Target, a YlxR family protein from Propionibacteriaceae: MTTRPQRTCVGCRHVDDPANMARYVLVDGVVVADPTGHAQGRGAHVHVDDECWKRAVSGGFARSFRARVVVRSACQERLSAR

Starting antibody Fv: VH: QVQLQESGPGLVAPSQSLSITCTVSGFSSTNLIVNWVRQPPGKGLEWLGMILVFGRTKYNSALKSRLSISKDNSKSQVFLKMNSLHTDDTARYYCARLAGWYMAYWGQGTTVTVSS VL: DIVLTQSPASLSASVGETVTITCRASGNVDGNLAWYQQKQGKSPQLLVYYANYLADGVPSRFSGSGSGTQYSLKINSLQPDDFGSYYCQHYGFGITFGGGTKLEIK

In silico complex, binder last:
Amino acid sequence: MTTRPQRTCVGCRHVDDPANMARYVLVDGVVVADPTGHAQGRGAHVHVDDECWKRAVSGGFARSFRARVVVRSACQERLSAR
Amino acid sequence: QVQLQESGPGLVAPSQSLSITCTVSGFSSTNLIVNWVRQPPGKGLEWLGMILVFGRTKYNSALKSRLSISKDNSKSQVFLKMNSLHTDDTARYYCARLAGWYMAYWGQGTTVTVSS
Amino acid sequence: DIVLTQSPASLSASVGETVTITCRASGNVDGNLAWYQQKQGKSPQLLVYYANYLADGVPSRFSGSGSGTQYSLKINSLQPDDFGSYYCQHYGFGITFGGGTKLEIK
């Protein structure tokens, strides 16, 4: 039996299919969107839901990355597509 | 493979209500996130609203008083209801699913004509 | 609410030309902008997300660019299949589509 990959949303802490989520990584203390899913390092997944986003910003990212984080208004800044 | 299909009434009289069902297949989660978008003949796309992972809804503010979106995750269905129809509500109605933050999967759309 | 203004509303071009379509936001959208292509009689299809990432299967002659309030979609070496309508879309706390750009064969 093949288990499908699941992720825990760092906002609401529910397990769900990552297709309902966006992935973020930590780059020099800044939370950066990983639109392709290929960025190296620990990933944090957040439901595409503004309440999940608010909870991620208020503590979920810091808990998941085990570090203090900066989340800018341009948190959807993305790694270069090349 | 994710697919969305709209099913609606085709022709509806003014002042009545519109009900459209979006059926989602090929998605491994029962937690449906779906947007509703319409397009009047010869015109652009207009976002109507969405239902989020836990059932919270968001609506186009201009249409909010007439709209209701709901879902049944166990049936993989999302429902759009629009009350007090006008002839200006004649359009092709789409359901669309996000991939990340953007609508990557669109249904074929269903045409609704509001006419006496 | 964010308003997206697309320019031009329509344009005519020949196969092989390069065209640029613009989308101006009424406020900073921080790269949260997508582009869709809609061929006549068909559903919209995602071309570009996060301002400059190509969706799977989109030819590299398409490119997105921009930041803040100003965004562009560029189509190099137009093919017959590229004629149709193009829409920008913002996702933030609300969802907004631009008014569209109709690209017609000259």
């Amino acid at each position: 039996m093949t288990t499908r990959p699941q992720r825990t949303c760092v906002g609401c802490r529910h397990v769900d299919d990552p297709a309902n989520m966006a992935r973020y990584v930590l780059v020099d203390g800044v939370v950066v969107a990983d639109p392709t899913g290929h960025a190296q390092g620990r990933g944090a997944h957040v439901h595409v839901d503004d309440e999940c986003w608010k909870r991620a910003v208020s503590g979920g990212f810091a808990r998941s990355f085990r570090a203090r984080v900066v989340v800018r208004s341009a948190c959807q800044e993305r790694l270069s597509a090349r | 493979q994710v697919q969305l299909q709209e099913s609606g009434p085709g022709l509806v009289a003014p002042s009545q209500s519109l009900s459209i069902t979006c059926t989602v297949s090929g998605f491994s989660s029962t937690n449906l996130i779906v947007n509703w978008v319409r397009q009047p003949p010869g015109k652009g796309l207009e976002w109507l609203g969405m239902i989020l992972v836990f059932g919270r809804t968001k609506y186009n503010s201009a249409l909010k008083s007439r709209l209701s979106i709901s879902k049944d995750n166990s049936k993989s269905q999302v429902f759009l209801k629009m009350n007090s129809l006008h002839t200006d509500d004649t359009a092709r109605y789409y359901c669309a699913r996000l991939a990340g933050w953007y609508m990557a999967y669109w249904g074929q759309g269903t045409t609704v004509t509001v006419s006496s | 609410d964010i308003v997206l203004t697309q320019s031009p509303a329509s344009l005519s071009a020949s196969v092989g030309e390069t065209v640029t379509i613009t989308c101006r936001a009424s406020g900073n959208v921080d790269g949260n902008l997508a582009w869709y292509q809609q061929k006549q009689g068909k559903s919209p299809q995602l071309l570009v997300y996060y301002a400059n990432y190509l969706a799977d299967g989109v030819p590299s002659r398409f490119s997105g660019s921009g930041s803040g309030t100003q965004y562009s979609l560029k189509i190099n070496s137009l093919q017959p299949d590229d004629f149709g309508s193009y829409y920008c879309q913002h996702y933030g706390f609300g969802i907004t589509f631009g008014g569209g750009t109709k690209l017609e064969i000259k």

Numbering runs sequentially along each chain. Antibody residues are marked heavy or light; all others are the target's.

The heavy chain meets the stretch from Asp16 to Asn20 and another from His47 to Asp50. The light chain reaches loop residues Pro35 and Thr36 and helical Arg78. All structures and binding changes here are computed, not measured. The starting antibody serves as the working design until a variant outperforms it.

## Heavy 27 and 97

Heavy Phe27 (CDR-H1) lies against Ala19 and Asn20, while heavy Arg97 (CDR-H3) hydrogen-bonds to Asn20 and the Ala19 backbone. Does heavy Phe27→Tyr/Arg97→Tyr sacrifice binding strength?

Yes, predicted strength falls sharply. Heavy Tyr27 bonds to Arg4 but leaves Asn20. Heavy Tyr97 keeps only the Asn20 bond, perhaps because a rigid ring bridges less readily than arginine.

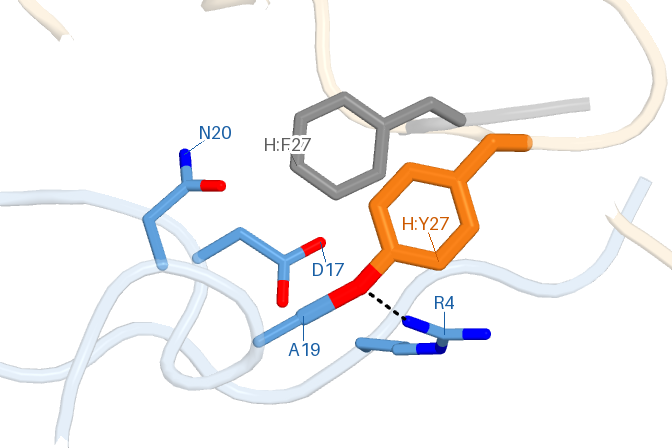
Heavy Phe27→Tyr near Arg4, Asp17, Ala19 and Asn20, with the old side chain gray, the new orange and target residues blue. In every panel, a dashed line is a polar contact in that particular model; a bond that most other predictions lack is treated as absent in the text.

## Heavy 97 and light 53

Light Tyr53 (CDR-L2) rests on Pro35, Thr36 and Arg78. Can we order heavy Arg97→Tyr/light Tyr53→Glu without worrying about binding?

No, binding likely drops steeply. Heavy Tyr97 now holds Ala19 but misses Asn20, and light Glu53 retains only Thr36. Heavy Trp101 moves off Val48 toward Tyr24, Ala33 and Pro35. Both mutations shed contacts, so either could be responsible.

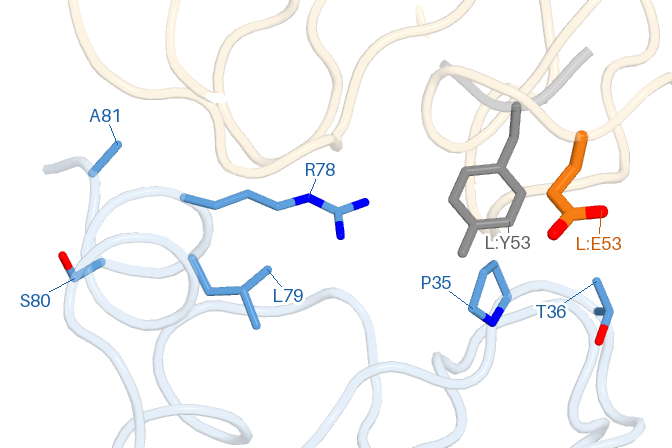
Light Tyr53→Glu near Pro35, Thr36 and Arg78.

## Heavy 28 and 56

Heavy Ser28 hydrogen-bonds to Arg4 and Asp17; heavy Arg56 (CDR-H2) forms salt bridges with Asp49 and Asp50. Should heavy Ser28→Thr/Arg56→Asn bind less or more avidly?

Less avidly, by prediction. Heavy Thr28 only grazes Asp17, and heavy Asn56 only Glu51. Losing a positive charge beside these acids is a plausible cost.

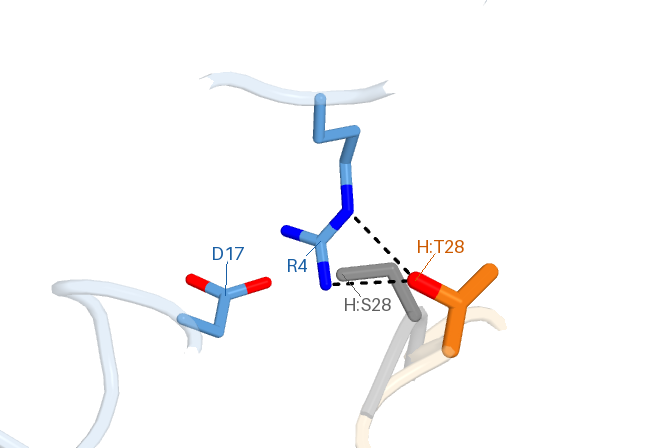
Heavy Ser28→Thr beside Arg4 and Asp17.

## Heavy 98 and light 30

Heavy Leu98 contacts Val48, and light Asp30 (CDR-L1) contacts Ala74. What is expected of heavy Leu98→Arg/light Asp30→Asn?

Binding is likely impaired. Heavy Arg98 stays against Val48 and adds a bond to its backbone, while light Asn30 just brushes Ala74 and Arg78. These contacts do not clearly explain the decline.

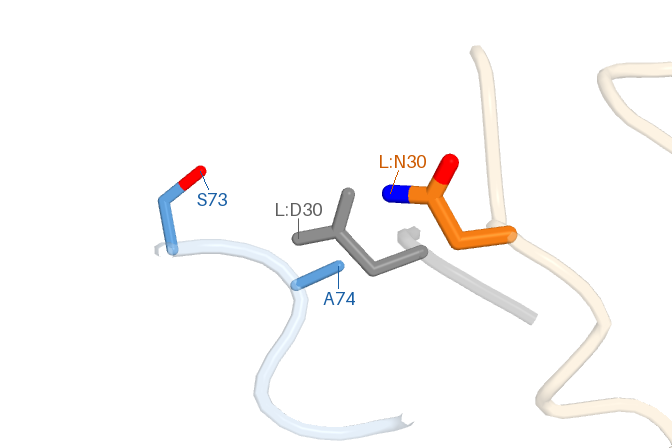
Light Asp30→Asn near Ser73 and Ala74.

## Heavy 98 and 100

Near the heavy Leu98 contact with Val48, heavy Gly100 skims Ala19, Met21 and Val48. Might heavy Leu98→Asp/Gly100→Asp bind more poorly?

Yes, poorer binding is expected. Heavy Asp98 hardly reaches Val48. Heavy Asp100 gains Ala22 and a salt bridge to Arg78, but the pose shifts and CDR-H1 loses bonds to Asp16 and Asn20. The new pairing apparently cannot repay those losses.

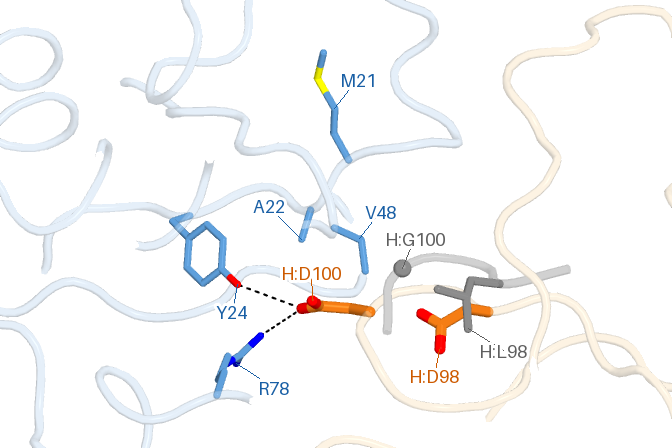
Heavy Leu98→Asp/Gly100→Asp among Met21, Ala22, Tyr24, Val48 and Arg78.

## Heavy 31 and 97

Heavy Asn31 bonds to Asp16 and, like heavy Arg97, to Asn20. Is heavy Asn31→Thr/Arg97→Gln better, worse or tied?

Worse, in the prediction. Heavy Thr31 holds Asn20 but releases Asp16, and heavy Gln97 makes only a glancing contact with Asn20. Shorter side chains probably thin this hydrogen-bond network.

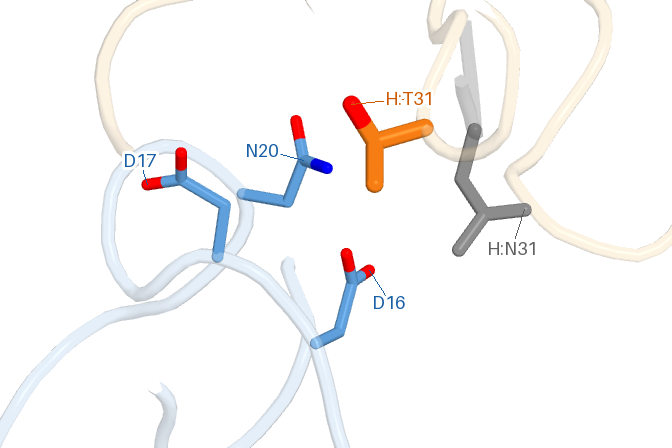
Heavy Asn31→Thr near Asp16, Asp17 and Asn20.

## Heavy 97 and light 93

Light Phe93 (CDR-L3) leans on Asp50, and heavy Arg97 links Ala19 with Asn20. Does heavy Arg97→Gly/light Phe93→Leu cost binding strength?

Yes, the predicted loss is large, and no reliable pose emerges. Glycine has no side chain to offer hydrogen bonds, though the smaller light-chain residue may also matter.

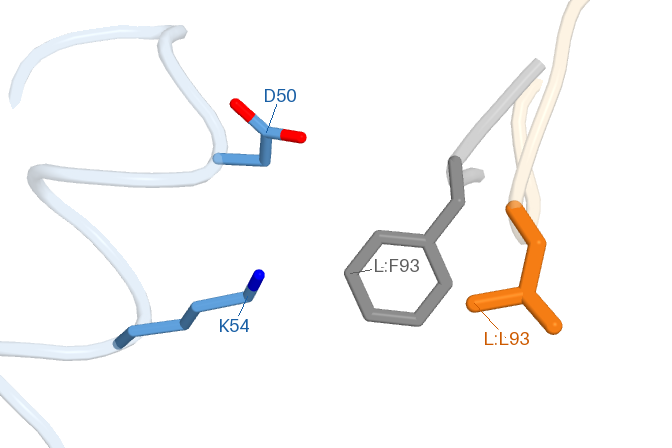
Light Phe93→Leu near Asp50 and Lys54, with the variant laid onto the earlier design's pose.

## Heavy 29 and light 53

Heavy Ser29 bonds to Asp16, while light Tyr53 covers Pro35, Thr36 and Arg78. Is heavy Ser29→Asn/light Tyr53→Arg safe to order?

No, binding likely falls a long way. The model cannot place the antibody with confidence. Trading a ring for a positive charge near Arg78 could be unfavorable, but that is conjecture.

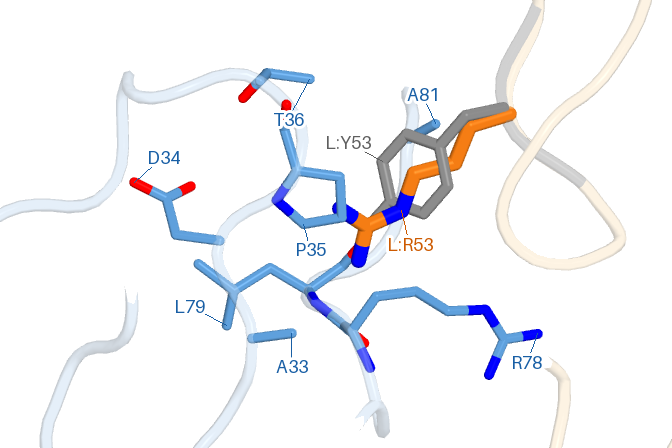
Light Tyr53→Arg near Pro35, Thr36 and Arg78, with the variant laid onto the earlier design's pose.

## Heavy 31 and light 53

Heavy Asn31 engages Asp16 and Asn20; light Tyr53 sits on the Pro35 patch. Would heavy Asn31→Asp/light Tyr53→Asn bind more or less avidly?

Far less avidly, the model predicts. Heavy Asp31 puts negative charge beside Asp16, and light Asn53 finds no lasting contact. Repulsion and lost packing probably both contribute.

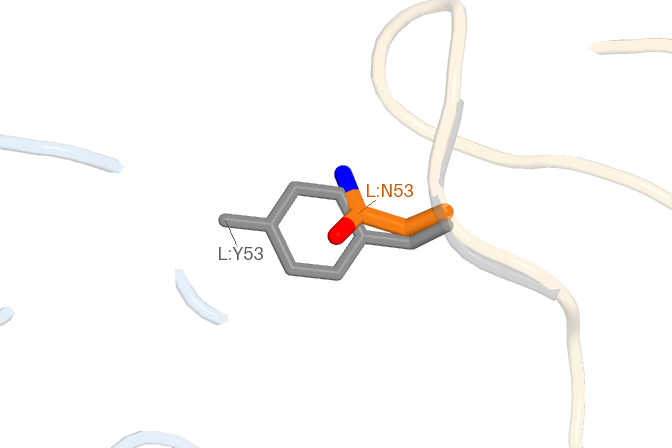
Light Tyr53→Asn, with the old binder laid onto the new pose and no target residue close enough to draw.

## Light 32 and 53

Light Asn32 has no consistent target contact, unlike light Tyr53 on Pro35, Thr36 and Arg78. What should we expect from light Asn32→Asp/Tyr53→Lys?

Binding is likely much impaired, and the pose is uncertain. Acidic, neutral and basic replacements for light Tyr53 have all accompanied large declines, suggesting that its ring matters, although none was tested alone.

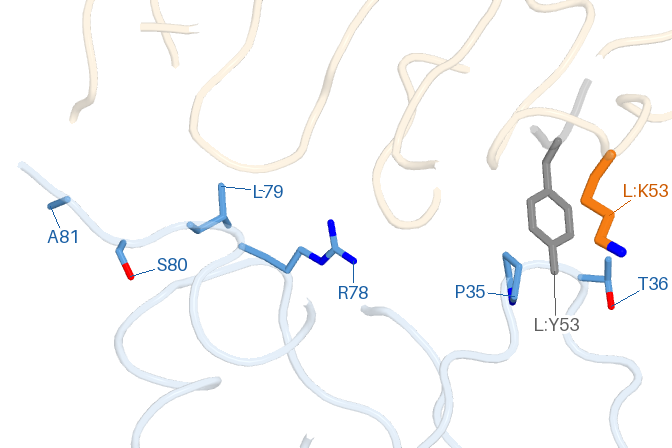
Light Tyr53→Lys near Pro35, Thr36 and Arg78.

## Heavy 33 and 56

Heavy Ile33 touches Asn20, and heavy Arg56 pairs with Asp49 and Asp50. Might heavy Ile33→Phe/Arg56→Tyr weaken binding?

Yes, much poorer binding is expected, without a trustworthy pose. Tyrosine cannot form those salt bridges, and phenylalanine may crowd its site.

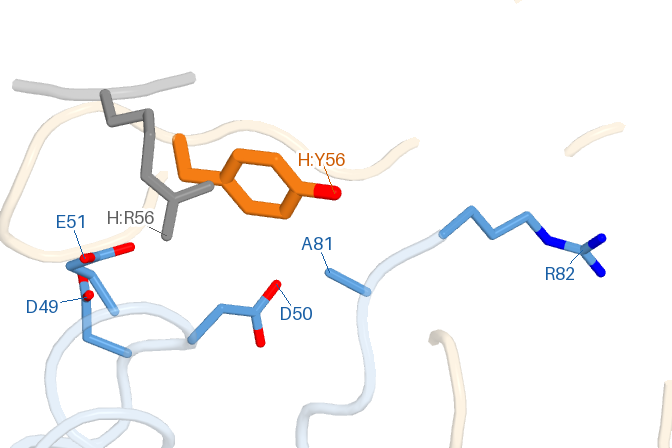
Heavy Arg56→Tyr near Asp49, Asp50 and Glu51.

## Heavy 52 and light 50

Heavy Leu52 meets Asp49, while light Tyr50 lies against Pro35 and Arg78. Does heavy Leu52→Phe/light Tyr50→Leu come out ahead, behind or level?

Far behind in predicted binding, with no dependable pose. Added bulk beside Asp49 or the loss of a ring against Pro35 could account for it.

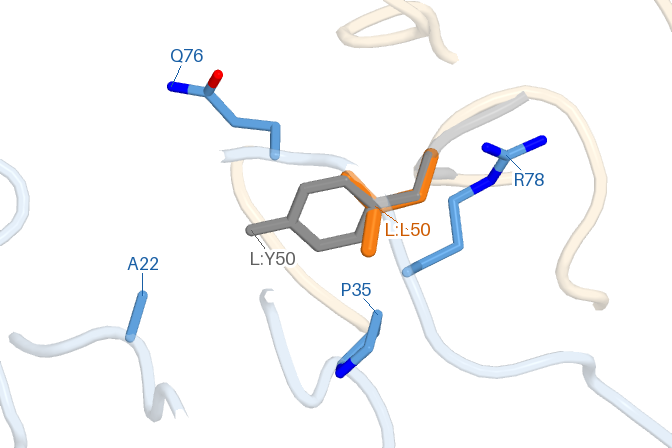
Light Tyr50→Leu near Ala22, Pro35, Gln76 and Arg78, with the variant laid onto the earlier design's pose.

## Heavy 54 and light 30

Heavy Phe54 nestles against Cys12 and His14, and light Asp30 against Ala74. Does heavy Phe54→Leu/light Asp30→Gln give up binding strength?

Yes, predicted strength declines. Light Gln30 keeps Ala74, but heavy Leu54 only brushes its neighbors. A flat ring probably fits this cysteine and histidine surface better.

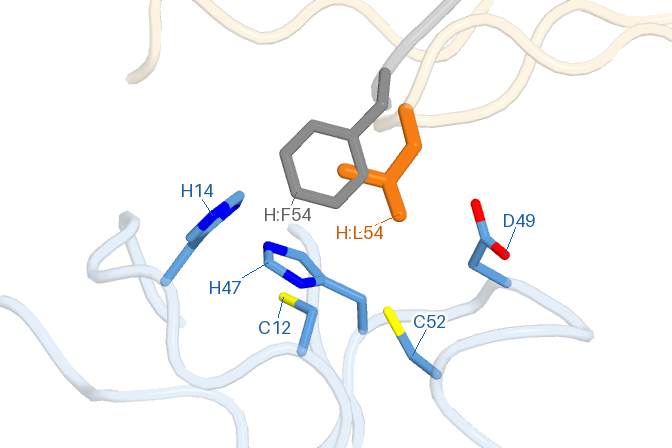
Heavy Phe54→Leu among Cys12, His14, His47, Asp49 and Cys52.

## Heavy 98 and light 31

Heavy Leu98 rests on Val48; light Gly31 makes no regular target contact. Can we order heavy Leu98→Gln/light Gly31→Asn without fear of losing binding?

Yes, binding is predicted to improve, and this variant becomes the working design. Heavy Gln98 just skims Ala19 and Val48, and light Asn31 still lacks a stable contact. Heavy Gly100 gains a backbone-to-backbone hydrogen bond with Ala19, although CDR-H1 loses some packing on Asp16 and Asn20. CDR-H3 may be seated better, but neither mutation can be credited alone.

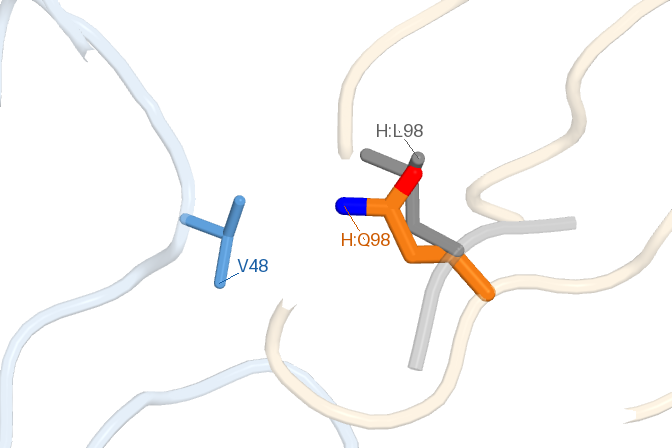
Heavy Leu98→Gln beside Val48.

## Heavy 33 and 54

In the new working design, heavy Ile33 touches Asn20, and heavy Phe54 contacts Cys12, His47 and Cys52. Should heavy Ile33→Leu/Phe54→Asn bind less or more avidly?

Less avidly, as modelled. Heavy Leu33 switches to Val48, and heavy Asn54 exchanges the ring's packing for a bond to Asp49. As with leucine at heavy 54, the missing ring is a likely cost.

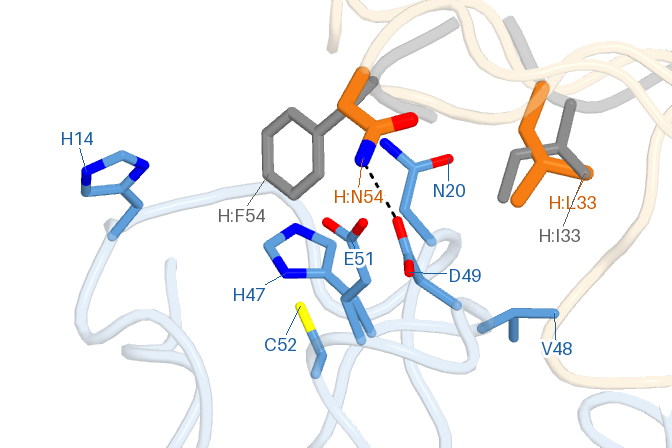
Heavy Ile33→Leu/Phe54→Asn near Asn20, His47, Val48, Asp49 and Cys52.

## Heavy 99 and 100

Heavy Ala99 grazes Ala19, whose backbone bonds to that of heavy Gly100. What outcome is expected for heavy Ala99→Val/Gly100→Lys?

Binding is likely improved, so this becomes the working design. Heavy Val99 packs against Ala19. Heavy Lys100 keeps the backbone bond and adds one to the Pro18 backbone, while heavy Asn31 regains its packing on Asp16. Together, the mutations seem to grip this loop more fully.

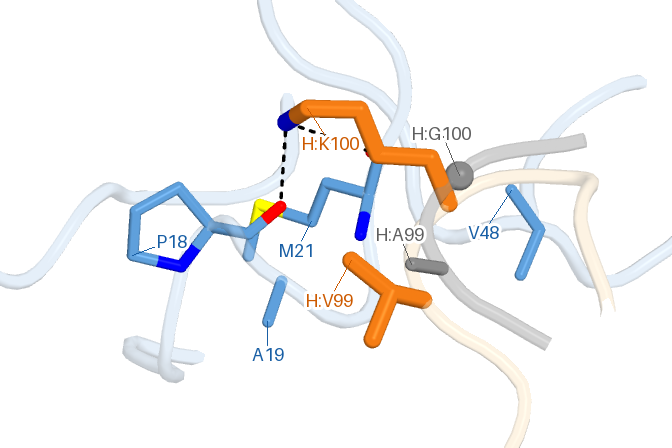
Heavy Ala99→Val/Gly100→Lys near Pro18, Ala19, Met21 and Val48.

## Heavy 29 and 53

Heavy Ser29 now rests on Asp17, and heavy Val53 on His47. Might heavy Ser29→Asn/Val53→Leu bind more poorly?

Yes, weaker binding is expected. Heavy Leu53 adds Asn20, but heavy Asn29 makes only faint contacts. Heavy Phe27 loses Ala19, and heavy Ser28 loses Arg4 and Asp17. The larger side chains may nudge CDR-H1 away.

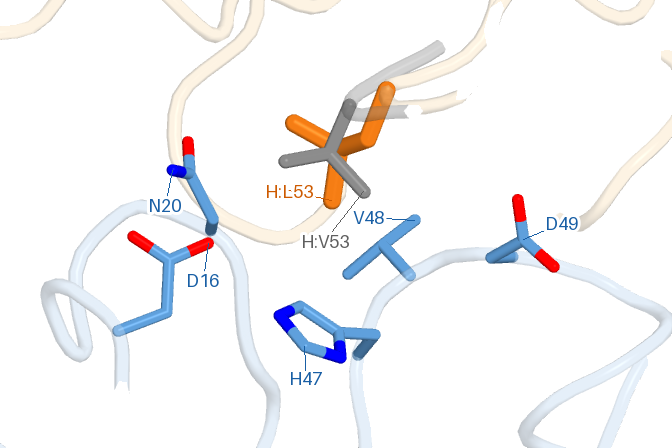
Heavy Val53→Leu near Asp16, Asn20, His47, Val48 and Asp49.

## What this target wants

The best design carries heavy Leu98→Gln/Ala99→Val/Gly100→Lys and light Gly31→Asn. It is predicted to bind far better than the start, with a confidently modelled interface.

Its sequence: VH: QVQLQESGPGLVAPSQSLSITCTVSGFSSTNLIVNWVRQPPGKGLEWLGMILVFGRTKYNSALKSRLSISKDNSKSQVFLKMNSLHTDDTARYYCARQVKWYMAYWGQGTTVTVSS VL: DIVLTQSPASLSASVGETVTITCRASGNVDNNLAWYQQKQGKSPQLLVYYANYLADGVPSRFSGSGSGTQYSLKINSLQPDDFGSYYCQHYGFGITFGGGTKLEIK

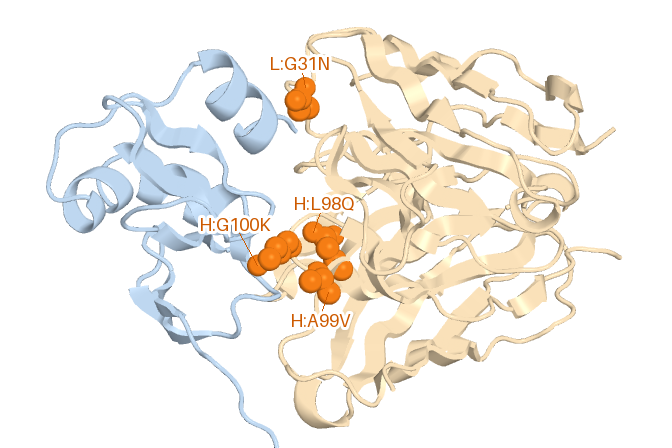
The whole final complex, with the target pale blue, the binder pale orange and side chains that differ from the start as orange spheres.

Because mutations came in pairs, lessons about single positions are inferences. Along Asp16 to Asn20, the predictions favor small serines at heavy 28 and 29, with hydrogen-bonding heavy Asn31 and Arg97. They also favor a close-fitting CDR-H3, with Gln98 accompanying compact, nonpolar Val99 and backbone-binding Lys100.

At Asp49 and Asp50, they favor positive charge, supplied by heavy Arg56 and the unvaried heavy Lys58. Aromatic rings suit the packing surfaces: heavy Phe54 on Cys12 and His47, light Tyr50 and Tyr53 on Pro35, and heavy Trp101 and light Phe93 around Val48.

The predictions argue against replacing heavy Arg56, heavy Arg97 or the rings tested, adding bulk at heavy 33, 52 or 53, and placing acids at heavy 31, 98 or 100.